A cysteine, the only one in the chain, sat at the end of a short helix in the site we are going to look at. It belonged to our target, the RNA polymerase subunit Rpo4 from Candidatus Pacearchaeota, and the binder facing it was a nanobody. The structures I describe, and every effect on binding, came from computation rather than experiment.

Here is the target: MIKSKEPITLAEVRDICKDKEENEKAKQILSYAKQFSKLKTEDALKLKKELQELGIAKLRALHIVKIIDVMPEDADDVRKIFVDDISLNQDEISKILETVKKYNE

And here is the starting nanobody: EVQLQASGGGLVQAGGSLRLSCAASRSLYSFILMGWYRQAPGKQRELVASIMVGGGTNYPDSVKGRFAISRDNAENTVYLQMNSLKPEDTAVYYCNTIDYNLIAFWGQGTQVTVSS

Structure prediction before any mutation:
Amino acid sequence: MIKSKEPITLAEVRDICKDKEENEKAKQILSYAKQFSKLKTEDALKLKKELQELGIAKLRALHIVKIIDVMPEDADDVRKIFVDDISLNQDEISKILETVKKYNE
Amino acid sequence: EVQLQASGGGLVQAGGSLRLSCAASRSLYSFILMGWYRQAPGKQRELVASIMVGGGTNYPDSVKGRFAISRDNAENTVYLQMNSLKPEDTAVYYCNTIDYNLIAFWGQGTQVTVSS
């Protein structure tokens, strides 16, 4: 029935995992998530839903997770996330930034 | 591609026990995290148990002491032992895994119904 794969935000990784991980590669990933995640998991998931609801066909699940993990502040930030990947027009970029700004403090 | 097959749900009386199984199509060592979630009608999906590749586990207070996650690496299977079941545990239960590229894979749900 439901068969899915989806990227997971750094905030989600930070909050699911326990401190005492002995696997070295997993430890590096967990440390990175703790250092660089920007939102509470609740807010990251709300932002994910809101970005999905913008209906921007070019945005795949991985792009949405990158936006959440980066929390871009201006159009240049958005363009840098997607250099050599997708090309967003100004209307699409503006919608993304307006949505992200709701979660800035 | 990762496939997850959850099973073991059913109808049980309050106070009873069930064990859920989640068979993975790949070695469990390829994941940093494996977990069980549940979703009751009209509610948001919630984590009920997780286990890290190194063996550490985590539980929310609502199930702590009653639920236990475990794994069998030789059989590529994750288990959820549910004891002292309550009607409020009634939900569809889902397993997931997260790989080293931070991709979550989800299995189909299995229904657990706890009658009073």

Numbering runs straight along each chain, with no antibody scheme. In the starting model, the end of the binder's CDR3 paired like a strand with the target's S4, E6 and I8. CDR1 rested on the target's helices, and CDR2 met the loop around that cysteine, C17. Each variant was built on the best design so far, which I will call the parent sequence, and all mutations were in the binder.

We begin with N to I at position 58 and A to D at position 104. N58, in CDR2, had rested against the target's K18, and A104, in CDR3, had made a backbone hydrogen bond with its E6. With these mutations, the nanobody was predicted to bind less strongly. It also docked differently, with I58 on the target's Y32 and F36, and D104 in a salt bridge with its K25. Those contacts apparently did not make up for the original arrangement.

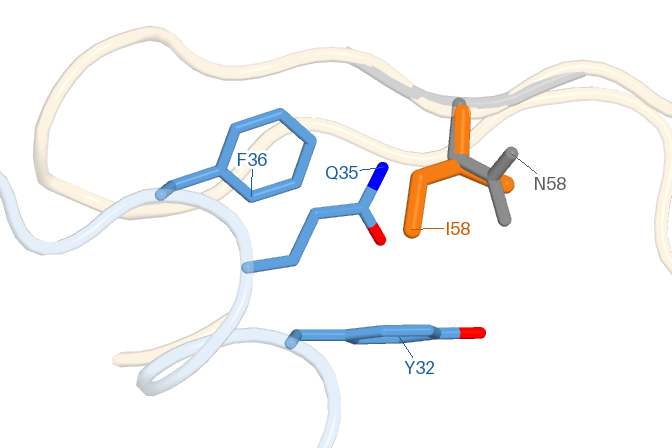
N to I at position 58 near target Y32, Q35 and F36, with the old binder laid onto the new pose, the old side chain gray, the new one orange and target residues blue. In every panel, a dashed line is a polar contact in that particular model; the text follows the consensus of the predictions, so the two can differ.

Next came G to A at position 54 and I to V at position 103. G54 had formed a backbone hydrogen bond with the target's E21, while I103 had lain against its K5 and P7. Relative to the parent sequence, this was predicted to be a far poorer binder. No reliable pose emerged. Even a methyl group may have crowded the CDR2 turn, or valine may have covered the proline less well.

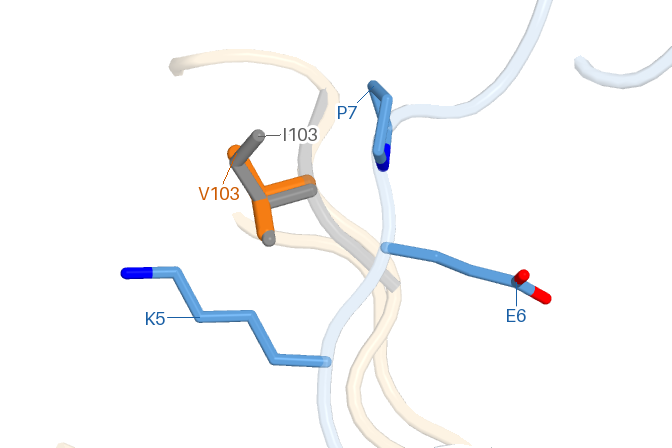
I to V at position 103, beside target K5, E6 and P7.

Then we had N to D at position 58, which faced the target's K18, and I to Y at position 98, a CDR3 residue touching its I8. The computed outcome was a large loss, with no dependable placement of the binder. You might expect aspartate to suit a lysine, but the target's D15 was also close, and tyrosine may have been too bulky beside I8.

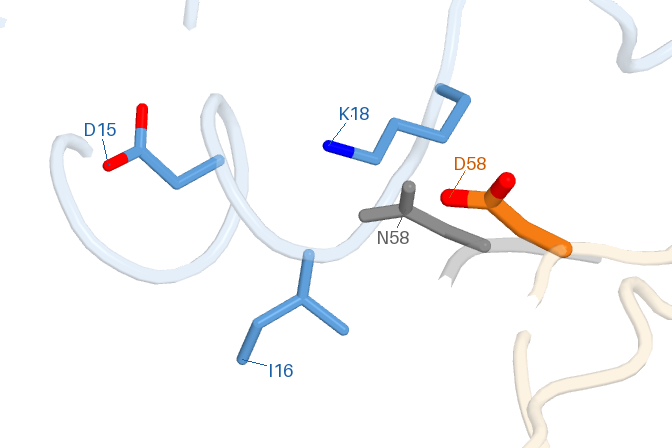
N to D at position 58, with target D15, I16 and K18.

Take now G to L at position 56, which had only grazed the target's K18, with I to Q at position 98, the partner of its I8. Predicted binding was sharply diminished, and the docking became uncertain. Glutamine would have brought a polar amide into a greasy spot, though losing a CDR2 glycine could also have mattered.

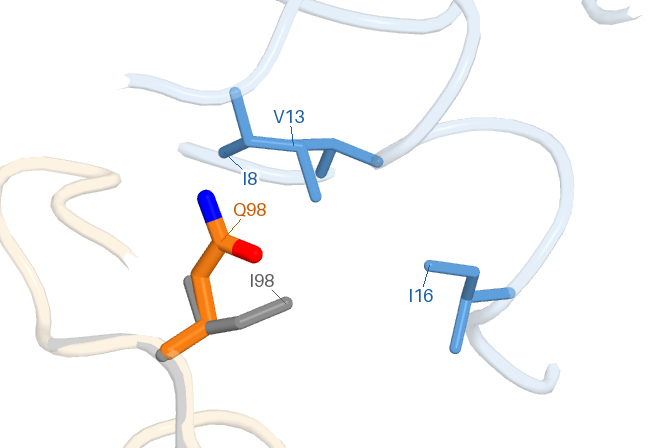
I to Q at position 98, laid onto the earlier pose near target I8, V13 and I16.

The next variant carried G to L at position 54, the backbone partner of the target's E21, and L to V at position 102. L102 had paired backbone to backbone with the target's I8 and touched its V13. So edited, the binder was expected to bind much less strongly. With no trustworthy pose, I can only suggest that valine fell short of V13 or leucine strained the turn.

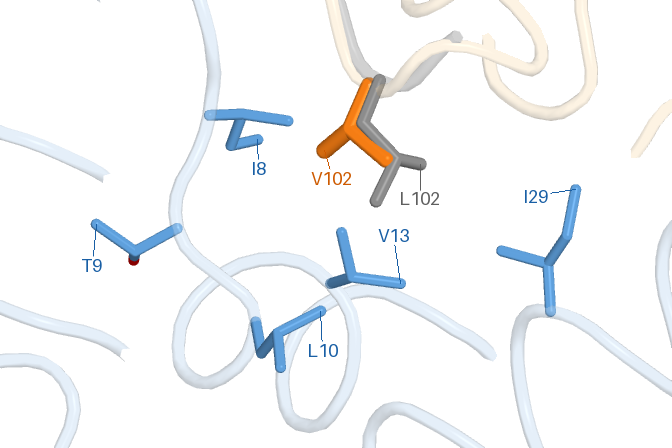
L to V at position 102, laid onto the earlier pose among target I8, T9, L10, V13 and I29.

Consider N to K at position 58, next to the target's K18, together with I to A at position 103, over its K5 and P7. Against the parent sequence, these made a much poorer binder in the prediction, and its position was unresolved. Lysine would have faced another lysine, and alanine would have removed most of the nonpolar cover on P7.

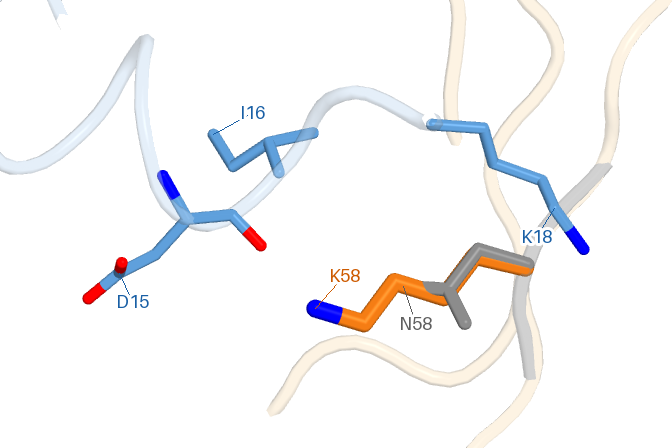
N to K at position 58, laid onto the earlier pose by target D15, I16 and K18.

We then had N to L at position 58 and A to E at position 104, changing the residues that met the target's K18 and E6. The modelled result was a heavy loss, without a convincing complex. Leucine lacked asparagine's polar group, and glutamate may have been unwelcome across the strand from another glutamate.

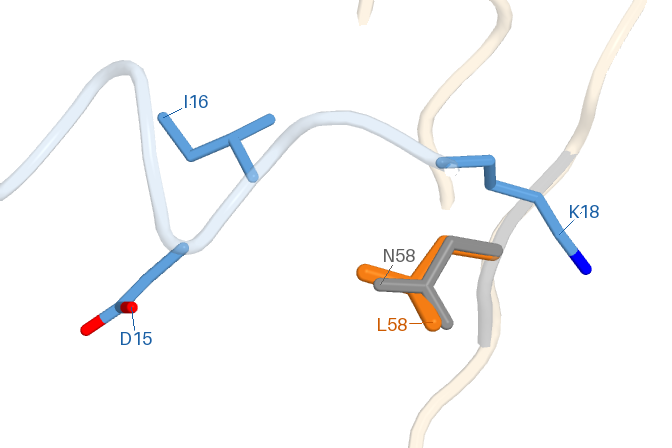
N to L at position 58, laid onto the earlier pose by target D15, I16 and K18.

Another variant combined G to Y at position 54 with N to W at position 58, the CDR2 contacts to the target's E21 and K18. Binding, as computed, was greatly reduced, and no pose could be trusted. Two large rings were plausibly more than this polar edge could accommodate.

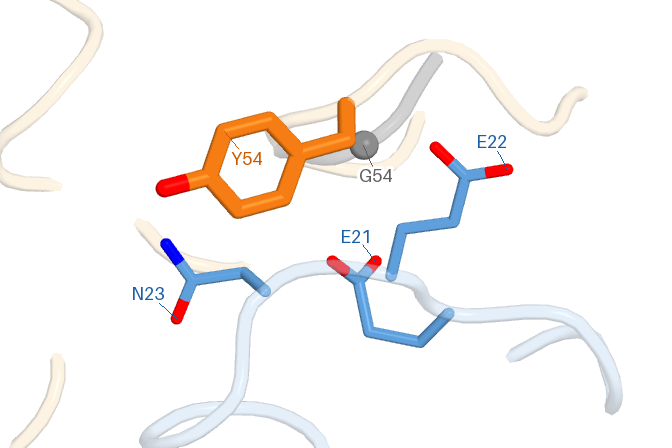
G to Y at position 54, laid onto the earlier pose near target E21, E22 and N23.

Now take G to K at position 54 and A to Y at position 104, whose backbones had bonded to the target's E21 and E6. With this pair, the nanobody was predicted to bind far more weakly, and it found no settled orientation. Nearby glutamates did not rescue the lysine, perhaps because local shape mattered more than charge at these backbone contacts.

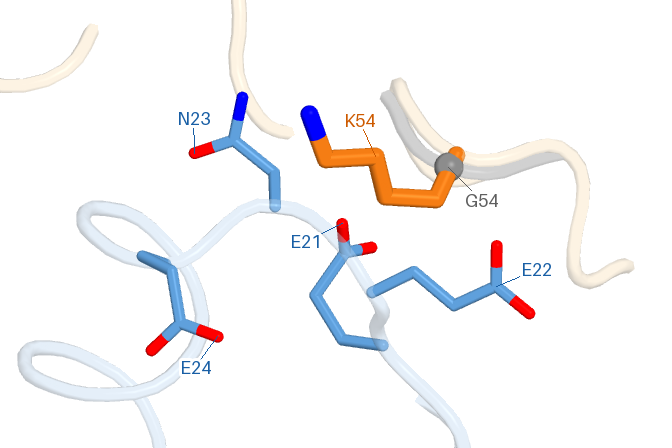
G to K at position 54, laid onto the earlier pose near target E21, E22, N23 and E24.

Next was I to W at position 32, in CDR1, with A to H at position 104. I32 had rested on the target's A26 and I29, and A104 had paired with its E6. Compared with the parent sequence, this was modelled as a much worse binder, with no credible docking. Tryptophan may have overfilled the space against the helix, although histidine could share the blame.

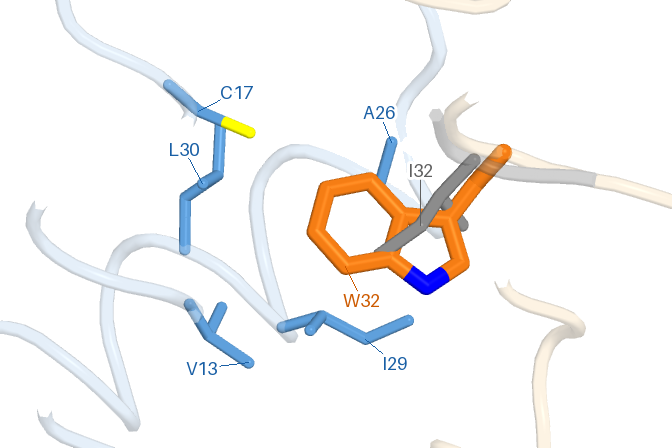
I to W at position 32, among target V13, C17, A26, I29 and L30.

Then came M to D at position 52, which had covered the target's C17 and K18, and F to R at position 105, which had leaned on its K5. The predicted outcome was a steep loss, and the pose was left in doubt. Both mutations replaced nonpolar surface with charge, presumably a poor match for a cysteine and for the hydrocarbon stem of a lysine.

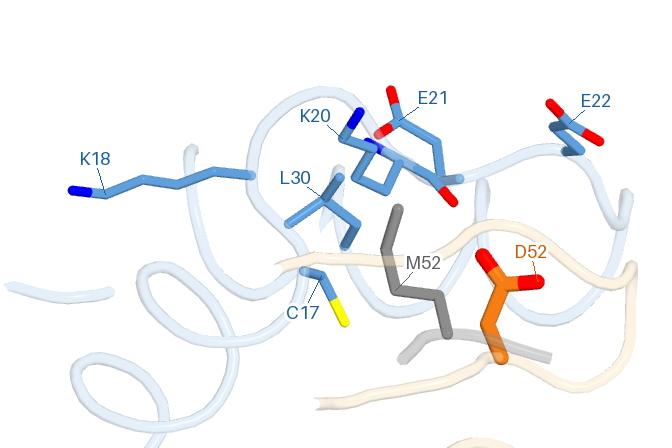
M to D at position 52, with target C17, K18, K20, E21, E22 and L30.

The following variant had I to L at position 32 and Y to F at position 100. I32 had touched the target's A26 and I29, while Y100, in CDR3, had lain along its K25, A26 and I29 and hydrogen bonded to its N23. Predicted binding was enhanced, and this became the parent sequence. F100 kept the helix contacts without the hydrogen bond, and L32 touched only A26. The binder's L33 also lost contact with C17, and its W106 no longer packed against E6. The contacts thus did not explain the gain, though they suggested that the hydroxyl was dispensable.

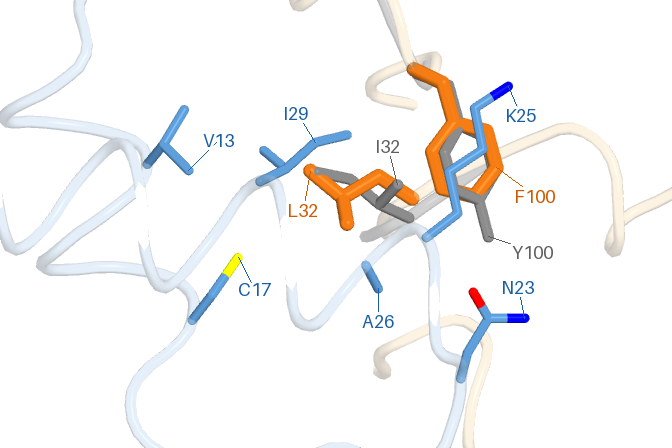
Y to F at position 100 and I to L at position 32, with target V13, C17, N23, K25, A26 and I29.

On that background came Y to E at position 29, a CDR1 residue with no lasting target contact, and I to V at position 98, against the target's I8. Edited this way, the binder was expected to bind more strongly, and both mutations were carried forward. E29 made no consistent contact either, and V98 still met I8. Elsewhere, the binder's L32 reached the target's I29, its L47 met I16, and its S50 hydrogen bonded to the I16 backbone. The smaller valine may have let the surfaces settle closer, but its effect could not be separated from the glutamate's.

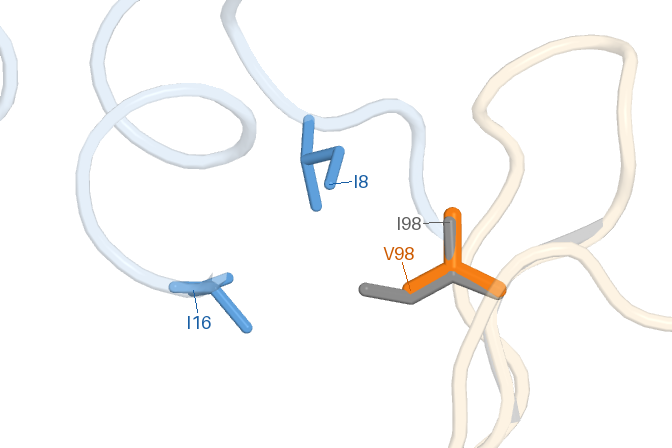
I to V at position 98, beside target I8 and I16.

Next we had G to Y at position 54, at the target's E21, and F to M at position 100, on its K25, A26 and I29. Relative to the new parent sequence, the prediction was for a far poorer binder, with no reliable pose. Flexible methionine may have been a weak substitute for a flat ring, and the CDR2 glycine was lost too.

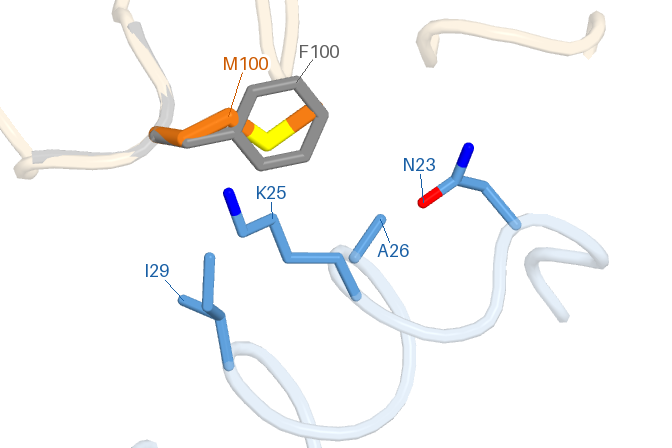
F to M at position 100, with target N23, K25, A26 and I29.

Consider L to F at position 32 with S to F at position 50. L32 had touched the target's A26 and I29, and S50 had bonded to its I16 backbone. The computed outcome was a large loss. Yet F32 reached the target's V13, C17 and L30 as well, and F50 lay against I16, without the hydrogen bond. Wider contact did not help, perhaps because the rings crowded the interface or left a backbone group unsatisfied.

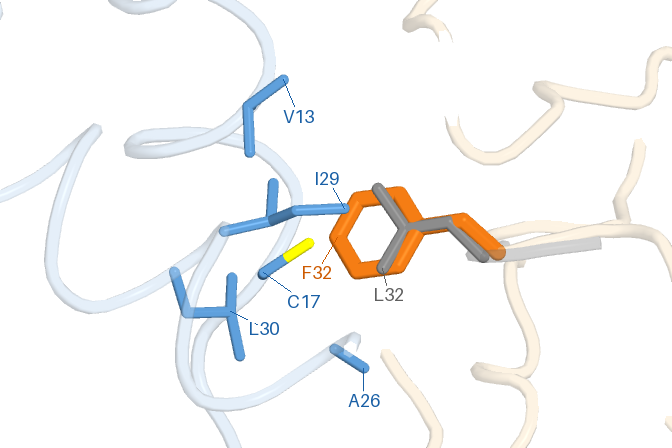
L to F at position 32, among target V13, C17, A26, I29 and L30.

Then came G to R at position 54, the partner of the target's E21, and T to W at position 57, which had just brushed its K18. Modelled binding was severely diminished, and the binder could not be placed with confidence. Added bulk in CDR2 was again a plausible cause.

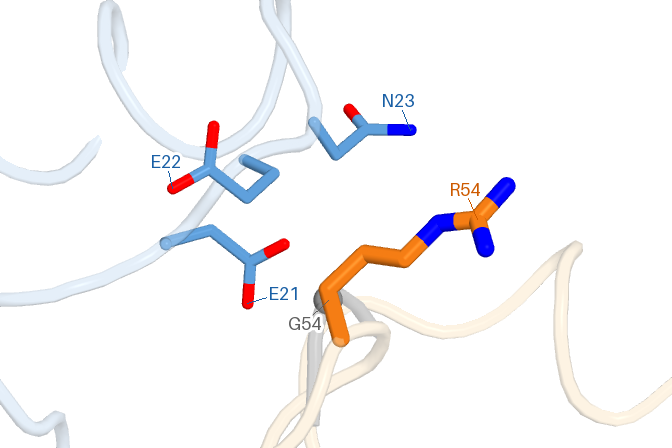
G to R at position 54, near target E21, E22 and N23.

Now take N to H at position 58 and F to D at position 105. In this parent sequence, N58 hydrogen bonded to the backbone of the target's D15 and I16 and touched K18, while F105 rested on its I2 and K5. With these changes, the nanobody was predicted to bind less strongly. H58 merely skimmed D15, and D105 hardly reached S4 and K5, so lost hydrogen bonds and lost packing probably both contributed.

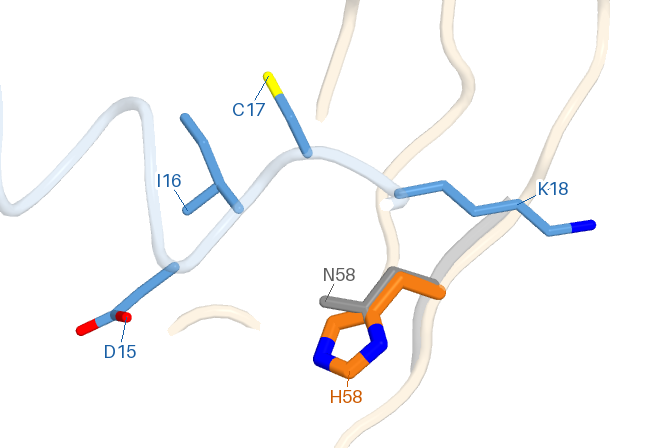
N to H at position 58, with target D15, I16, C17 and K18.

We also had G to L at position 54, at the target's E21, with L to F at position 102, which met its I8 and V13. Beside the parent sequence, this was a much poorer binder by prediction, lacking any dependable pose. Phenylalanine may have been too large for leucine's niche, or losing glycine may have been enough.

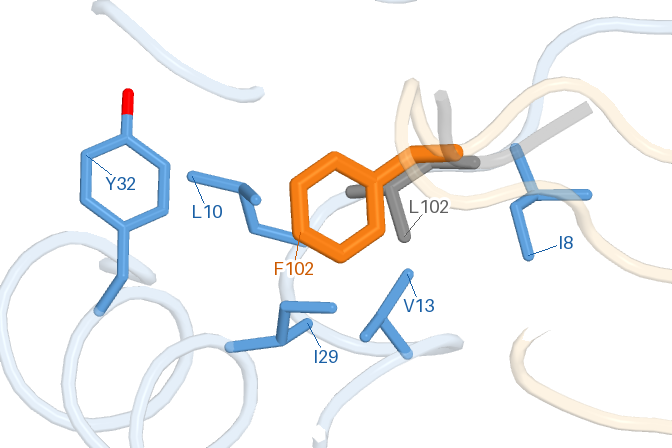
L to F at position 102, among target I8, L10, V13, I29 and Y32.

The best design overall therefore carried Y to E at position 29, I to L at position 32, I to V at position 98 and Y to F at position 100. It was predicted to bind far better than the start, with a confidently modelled interface.

Its sequence was: EVQLQASGGGLVQAGGSLRLSCAASRSLESFLLMGWYRQAPGKQRELVASIMVGGGTNYPDSVKGRFAISRDNAENTVYLQMNSLKPEDTAVYYCNTVDFNLIAFWGQGTQVTVSS

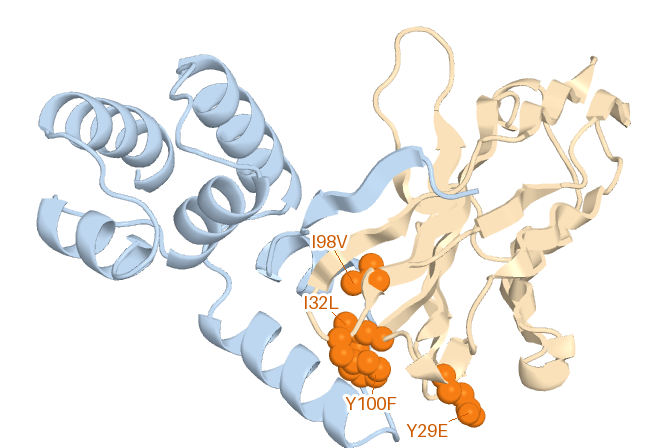
The whole final complex, with the target pale blue, the binder pale orange and the side chains that differ from the start as orange spheres.

So what did this target want? Mutations always came in pairs, so preferences at single positions remain inferences. The predictions favored an intact strand pairing, from the binder's L102, A104 and W106 to the target's I8, E6, S4 and K3. Alongside it, the binder's I103 and F105 supplied nonpolar cover, and its R45 formed a salt bridge with E6.

On the target's hydrophobic patch, they favored modest aliphatic side chains at binder positions 32, 98 and 102, a phenyl ring at 100, and methionine at 52 over the cysteine. Along the target's loop, they favored small polar residues, S50 and N58, bonding to its backbone, and glycine at 54, since every variant replacing it fared far worse. What they discouraged was extra bulk in CDR2 or at positions 32 and 98, charge in place of nonpolar contacts, and larger side chains at 104.